The binder covers a mostly helical surface of YiaU, a LysR family transcriptional regulator from Gammaproteobacteria, and extends onto the neighbouring loops. It is an antibody Fv, and residues are numbered sequentially along each chain shown. All structures and outcomes here are computed rather than measured, so real binding may differ.

Target: MTKLQLKYRELKIISVIAASENISHAATVLGIAQANVSKYLADFESKVGLKVFDRTTRQLMLTPFGTALLPYINDMLDRNEQLNNFIADYKHEKRGRVTIYAPTGIITYLSKHVIDKIKRYR

Starting design: VH: QVQLVQSGAEVKKPGASVKVSCKASGYTFHNYLINWVRQAPRQGLEWMGMIYPNIPLIRYAQKFKDRVTMTRDTSTSTVYMELSSLRSEDTAVYYCARLPSQPNPPDRSDYWGQGTLVTVSS VL: DIVMTQTPLSLSVTPGQPASISCRSSESLLDSYGNNLLYWYLHKPGQPPQLLIYLASDRASGVPDRFSGSGSGTDFTLKISRVEAEDVGVYYCMQIIKLPITFGGGTKVEIK

The predicted pose of the binder on its target:
């Protein structure tokens, strides 16, 4: 079985289409041309060989495949956000300072994040 | 079942900031767009912006772009709208709203918070 | 921005009589899939707005069939076949085809 190479942009677009219930509104929310949204969706559906949305005349609806697929897409987007948060927290932690401990006193300037981590280890 | 519960009424002085919370329950928080809409006394409804919590993706009305910040906390299923440099004309009821849900569920509905009155007076 | 113009500004109706509210947009609300991205709300004092009609003509869940929406492009109409006391409030049209999302100025419906 050949593995599909799924792109973050494709997952984002499908997620926003589902949340917006309309391709034109999704395009407005995404800030890109409607034709590009339609093209990205069509390219994804061609790549996987299945329709994600039923595009009958009046309403955009998820197909059975789309309904089953959407939780996986949203879980991947959520994990990506967790990764971004980890990176941001790590960069904030690197900015934190550890001051030399002196026998008669402690001078420490730590970020709130570092302080919170220290409290959790107790 | 689906609920949006907002923080309580606030009284502010001109130049201050206000942060209104909107806690979501009864659905998967980050699968849907949340809009902020306000209504000043004896006036119509005015859109302020939207957040898609999953990514996140944020869009502001141009009128508010320099004064509004929308954030979310996925761990508490809560979105926030903060409006700074308050003026007397910012006195209004502020609503968070989940606009119409996916047609695949039989429920063709949207959901609004109860509203938060913000009064700006000297 | 898309300007949404509602007429009339107010409407006083005898109970059981019909009412009609017009909404005109400065640009077409019709998307390339043939959907009109136009919504009707009822806003009663002390309550959040209540969705009545979405996509110009589809009734929202729990909305009585005395409410109907029609129109396309730039001209839309909300009709109430028999106005009841519970229908009192301010009616708004809303478009979502472009940002910013914009509302009509409102139509106040009262009972005579």
């Amino acid at each position: 079985m050949t593995k599909l190479q799924l792109k973050y942009r494709e997952l984002k677009i499908i997620s926003v289409i589902a949340a917006s219930e309309n391709i034109s509104h999704a395009a407005t929310v995404l800030g890109i041309a409607q034709a590009n949204v339609s093209k990205y969706l069509a390219d994804f559906e061609s790549k996987v060989g299945l329709k994600v949305f039923d595009r009958t005349t009046r309403q955009l609806m998820l197909t059975p495949f789309g309904t089953a697929l959407l939780p996986y897409i949203n879980d991947m987007l959520d994990r990506n956000e967790q990764l971004n948060n980890f990176i941001a927290d790590y960069k904030h932690e690197k900015r934190g300072r550890v001051t030399i401990y002196a026998p008669t006193g402690i001078i420490t300037y730590l970020s709130k994040h570092v302080i919170d981590k220290i409290k959790r280890y107790r | 079942q689906v609920q949006l519960v907002q923080s309580g009424a606030e009284v502010k002085k001109p130049g201050a900031s206000v942060k209104v919370s909107c806690k979501a329950s009864g659905y998967t928080f980050h699968n849907y767009l949340i809009n902020w809409v306000r209504q000043a006394p004896r006036q119509g409804l005015e859109w302020m912006g939207m957040i898609y919590p999953n990514i996140p993706l944020i869009r502001y009305a141009q009128k508010f772009k320099d004064r509004v910040t929308m954030t979310r906390d996925t761990s508490t299923s809560t979105v926030y709208m903060e409006l700074s440099s308050l003026r007397s004309e910012d006195t209004a009821v502020y609503y968070c709203a989940r606009l119409p849900s996916q047609p695949n569920p039989p429920d063709r509905s949207d959901y609004w918070g109860q509203g938060t009155l913000v009064t700006v007076s000297s | 921005d898309i300007v949404m113009t509602q007429t009339p500004l107010s409407l006083s109706v005898t109970p059981g009589q019909p009412a009609s509210i017009s909404c005109r947009s400065s640009e077409s609300l019709l998307d390339s899939y043939g959907n009109n991205l136009l919504y009707w709300y009822l806003h009663k004092p002390g309550q959040p707005p209540q969705l009545l009609i979405y996509l110009a003509s589809d009734r929202a869940s729990g909305v009585p069939d005395r409410f109907s929406g029609s129109g396309s492009g730039t001209d839309f109409t909300l009709k109430i076949s028999r106005v009841e006391a519970e229908d009192v409030g301010v009616y708004y049209c809303m478009q979502i085809i472009k940002l910013p999302i914009t509302f009509g100025g409102g139509t106040k419906v009262e009972i005579k």

At the start, heavy-chain CDR-H2 lies across target K12, S15, V16, A19, V29 and L30 and reaches N74, while CDR-H3 meets target E21 and M61. The light chain covers target N22 to H25, T28, Q34 and S38, along with the loop around R58 and Q59.

## Mutant 1: heavy-chain Q102L

Our model suggests that heavy-chain Q102L has little effect on recognition of the target. In CDR-H3, glutamine rests against target E21, whereas leucine contacts target A18, F53 and L60 and forms a backbone hydrogen bond with A18. These hydrophobic contacts look suitable but bring no clear benefit, and the parent sequence, the best design so far, stays unchanged.

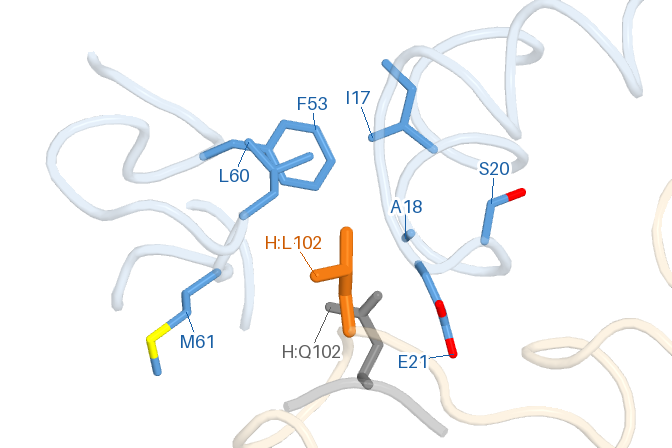
Heavy-chain Q102L near target A18, E21, F53 and L60, with the old side chain gray, the new one orange and target residues blue. The close-ups each come from a single predicted structure, whose polar contacts are dashed; the text follows the consensus of the predictions, so the two can differ.

## Mutant 2: heavy-chain N54L

Where heavy-chain N54L is made, the binder's predicted affinity climbs. This CDR-H2 residue trades a hydrogen bond to target N74 for packing against N74, L77 and D78 on the same helix. Covering target L77 with a nonpolar side chain is probably worth more than the polar bond. Although heavy-chain L33 loses contact with target V29, N54L enters the parent sequence.

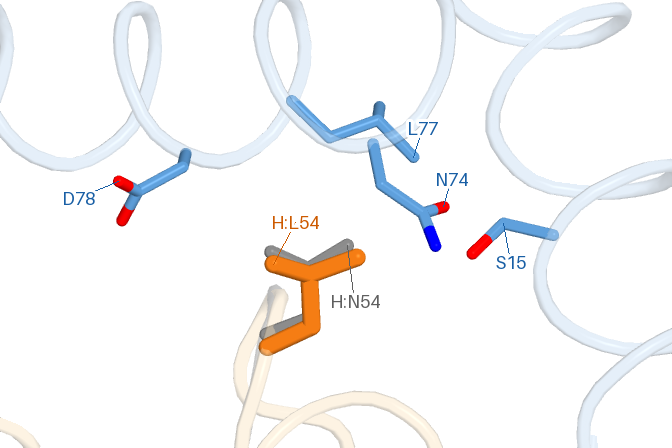
Heavy-chain N54L beside target S15, N74, L77 and D78.

## Mutant 3: heavy-chain L54S + light-chain S32D

Bearing heavy-chain L54S + light-chain S32D, the binder is predicted to bind much less strongly than the parent sequence. Serine only grazes the helix that leucine covers, while the new CDR-L1 aspartate keeps the hydrogen bond to target Q34. Lost packing at heavy-chain 54 is the likelier cause, but the edits are not tested separately. Neither is kept.

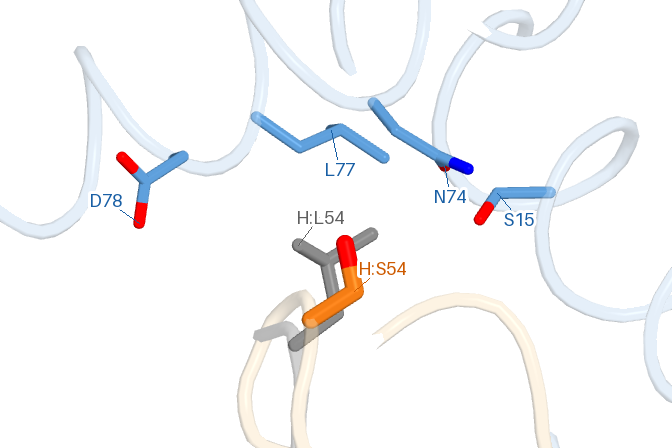
Heavy-chain L54S with target S15, N74, L77 and D78.

## Mutant 4: heavy-chain L54W

With heavy-chain L54W, the modelled complex seems far more loosely bound. Leucine fits against target N74, L77 and D78, but the tryptophan mutant cannot be placed reliably, so its contacts are unknown. The indole ring may simply be too large for this site. Leucine stays.

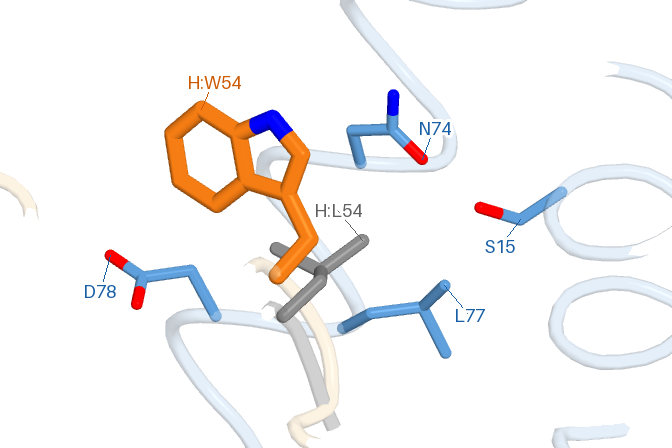
Heavy-chain L54W and target S15, N74, L77 and D78.

## Mutant 5: light-chain K98R

The light-chain K98R mutant, set against the parent sequence, is predicted to be a roughly equivalent binder. Lysine and arginine both merely brush target T28 from CDR-L3. Exchanging one positive side chain for another probably matters little with so slight a contact, and the edit is not kept.

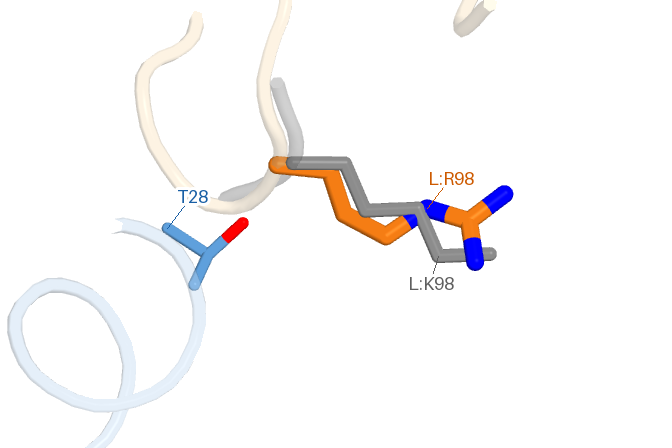
Light-chain K98R next to target T28.

## Mutant 6: heavy-chain Y52R

Our model suggests that heavy-chain Y52R severely hinders recognition of the target. The CDR-H2 tyrosine hydrogen-bonds to target S15 and lies against S15, V16 and A19. No dependable arrangement emerges for arginine, whose flexible, charged side chain plausibly suits this uncharged patch poorly. Tyrosine is retained.

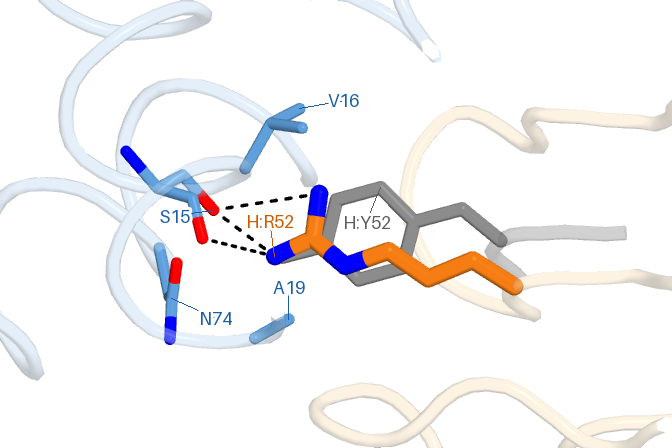
Heavy-chain Y52R with target S15, V16, A19 and N74.

## Mutant 7: heavy-chain Q102L

Where heavy-chain Q102L is made on the parent sequence that now carries N54L, predicted affinity climbs sharply. Glutamine's contact with target E21 again gives way to a backbone hydrogen bond with A18 and packing against A18, F53 and L60, now joined by L62. Heavy-chain S101 also gains contact with target A19, and light-chain D31 hydrogen-bonds to target S24.

The same edit is neutral in mutant 1, and the two backgrounds differ only at heavy-chain 54. Leucine there may seat the binder so that CDR-H3 makes better use of this hydrophobic cluster. Q102L is carried forward.

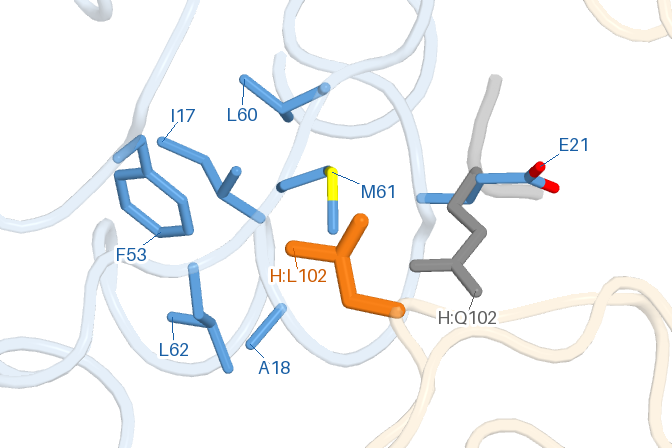
Heavy-chain Q102L, with the old binder laid onto the new pose, near target A18, E21, F53, L60 and L62.

## Mutant 8: heavy-chain L33Q

Bearing heavy-chain L33Q, the binder is expected to bind less strongly. Glutamine preserves this CDR-H1 position's contact with target A19 and adds hydrogen bonds to the A19 backbone and to S20. Those bonds may fail to repay the cost of removing an amide from water. The parent sequence keeps leucine.

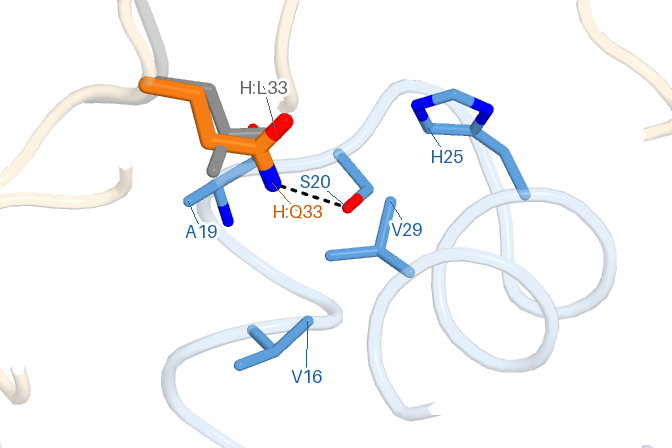
Heavy-chain L33Q among target V16, A19, S20, H25 and V29.

## Mutant 9: heavy-chain Y52L

With heavy-chain Y52L, the computed complex seems much more loosely bound. Leucine still reaches target A19 but loses the packing against S15 and V16 and the hydrogen bond to S15. Taken with the arginine result, this suggests that the site favors tyrosine's broad ring, its hydroxyl or both. The edit is dropped.

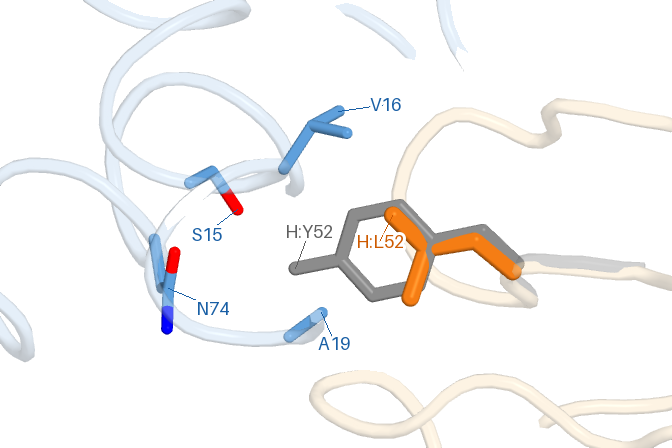
Heavy-chain Y52L beside target S15, V16, A19 and N74.

## Mutant 10: heavy-chain L102M

The heavy-chain L102M mutant, set against the parent sequence, is a weaker binder in the prediction. Methionine keeps all of leucine's partners and adds target I17 and M61, so the contacts alone do not explain the decline. Holding its more flexible side chain still may carry a cost. Leucine remains.

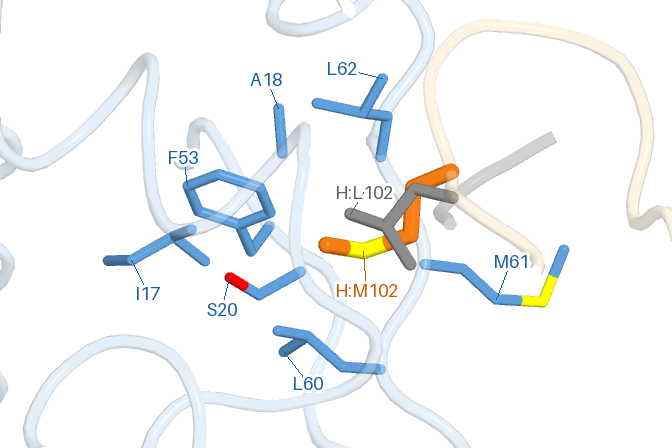
Heavy-chain L102M among target I17, A18, F53, L60, M61 and L62.

## Mutant 11: heavy-chain N31V + light-chain Y33N

Our model suggests that heavy-chain N31V + light-chain Y33N leaves recognition about the same. In CDR-H1, valine touches target N74 without asparagine's hydrogen bond. In CDR-L1, asparagine only skims target I23, giving up tyrosine's packing against I23 and Q34 and its bond to S38.

Meanwhile, heavy-chain L33 regains target V29 and heavy-chain L102 adds a backbone bond to target S20. The lost contacts may be dispensable, or these gains may offset them. Neither edit is adopted.

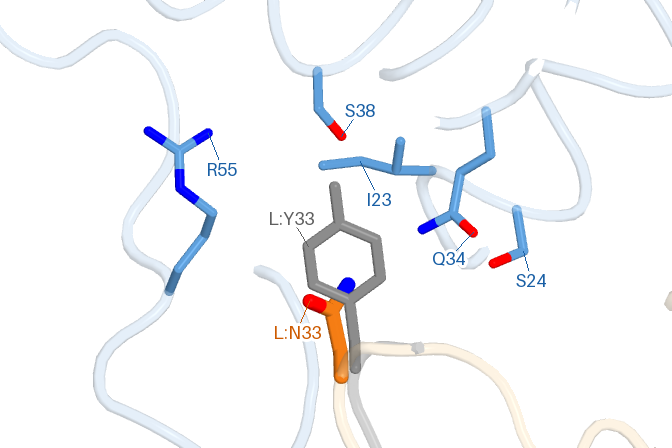
Light-chain Y33N near target I23, S24, Q34, S38 and R55.

## Mutant 12: heavy-chain L54M

Where heavy-chain L54M is made, modelled affinity slips. Methionine meets target N74, L77 and D78 just as leucine does, so no missing partner accounts for the result. Leucine's compact, branched shape may fit the helix better, and it stays in the parent sequence.

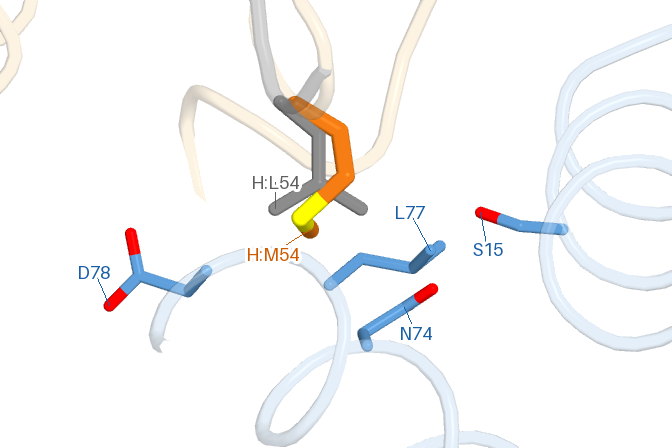
Heavy-chain L54M alongside target S15, N74, L77 and D78.

## Mutant 13: heavy-chain R108H

Bearing heavy-chain R108H, the binder is predicted to hold the target less strongly. In the parent sequence, this CDR-H3 arginine forms a salt bridge with target E21 and a hydrogen bond to Q59. Histidine makes only glancing contact with target Q59, probably because it lacks arginine's reach and steady positive charge. Arginine is kept.

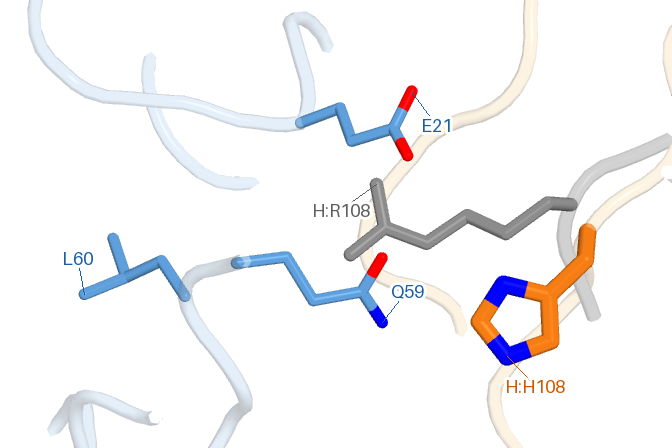
Heavy-chain R108H with target E21, Q59 and L60.

## Mutant 14: heavy-chain R108L + light-chain L99N

With heavy-chain R108L + light-chain L99N, the predicted complex seems far more loosely bound. Leucine forfeits arginine's links to target E21 and Q59. In CDR-L3, the new asparagine stays against target T28 and bonds to it through its own backbone, but light-chain I96 and I97 lose their backbone hydrogen bonds to target H25 and T28, respectively. Either edit could contribute, and both are discarded.

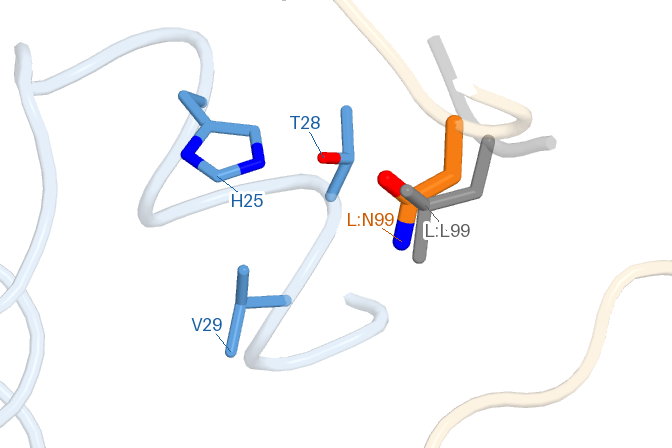
Light-chain L99N beside target H25, T28 and V29.

## Mutant 15: heavy-chain P56N + L99S

The heavy-chain P56N + L99S mutant, set against the parent sequence, is predicted to be a stronger binder. Position 56 in CDR-H2 hardly reaches target E81 before or after, and position 99 in CDR-H3 has no lasting target contact in either form. Nearby, heavy-chain I55 gains packing against target L77, and heavy-chain P100 against target E21. The benefit may come indirectly from how the loops settle, though neither edit can be credited alone. Both are carried forward.

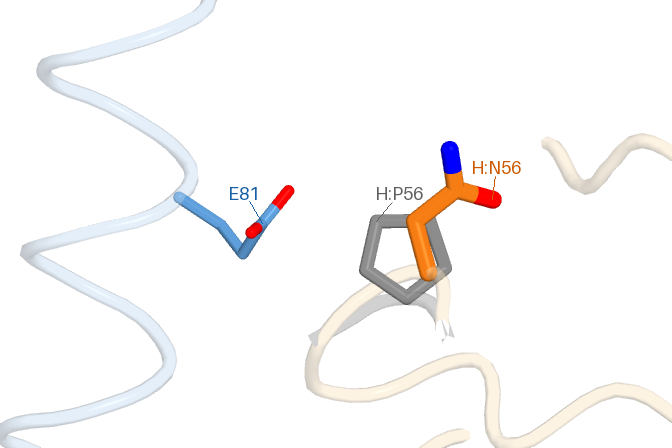
Heavy-chain P56N near target E81.

## The resulting design

The best design overall carries heavy-chain N54L + P56N + L99S + Q102L with an unchanged light chain. It is predicted to bind far better than the starting design, and its interface is modelled with confidence.

Final design: VH: QVQLVQSGAEVKKPGASVKVSCKASGYTFHNYLINWVRQAPRQGLEWMGMIYPLINLIRYAQKFKDRVTMTRDTSTSTVYMELSSLRSEDTAVYYCARSPSLPNPPDRSDYWGQGTLVTVSS VL: DIVMTQTPLSLSVTPGQPASISCRSSESLLDSYGNNLLYWYLHKPGQPPQLLIYLASDRASGVPDRFSGSGSGTDFTLKISRVEAEDVGVYYCMQIIKLPITFGGGTKVEIK

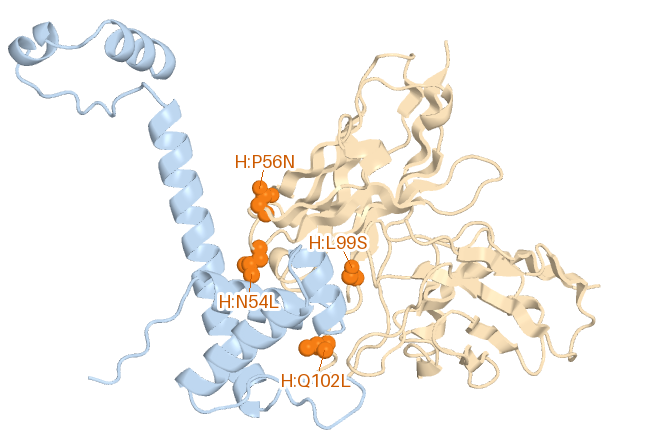
The whole final complex, with the target pale blue, the binder pale orange and side chains that differ from the start as orange spheres.

## What this target wants

The predictions favor leucine at two heavy-chain positions: 54, against target N74, L77 and D78, and 102, against target A18, F53 and L60. The benefit at 102 appears only with L54 present, so a neutral edit can deserve another test after the parent sequence changes. Also favored on the heavy chain are tyrosine at 52 over target S15, V16 and A19, and leucine at 33 against target A19. Arginine is preferred at heavy-chain 108, although its salt bridge to target E21 is not among the final design's contacts. Heavy-chain N56 and S99 are supported only as a pair.

The light chain supplies many of the polar contacts, including CDR-L3 backbone bonds to target H25 and T28 that are probably worth preserving. Light-chain 98 accepts lysine or arginine, and light-chain Y33N is tolerated at least alongside heavy-chain N31V.

On the heavy chain, the predictions argue against tryptophan and probably serine at 54, methionine at 54 or 102, arginine or leucine at 52, glutamine at 33 and histidine at 108. At the nonpolar patches they appear to favor a matching side-chain shape over extra contacts or added hydrogen bonds.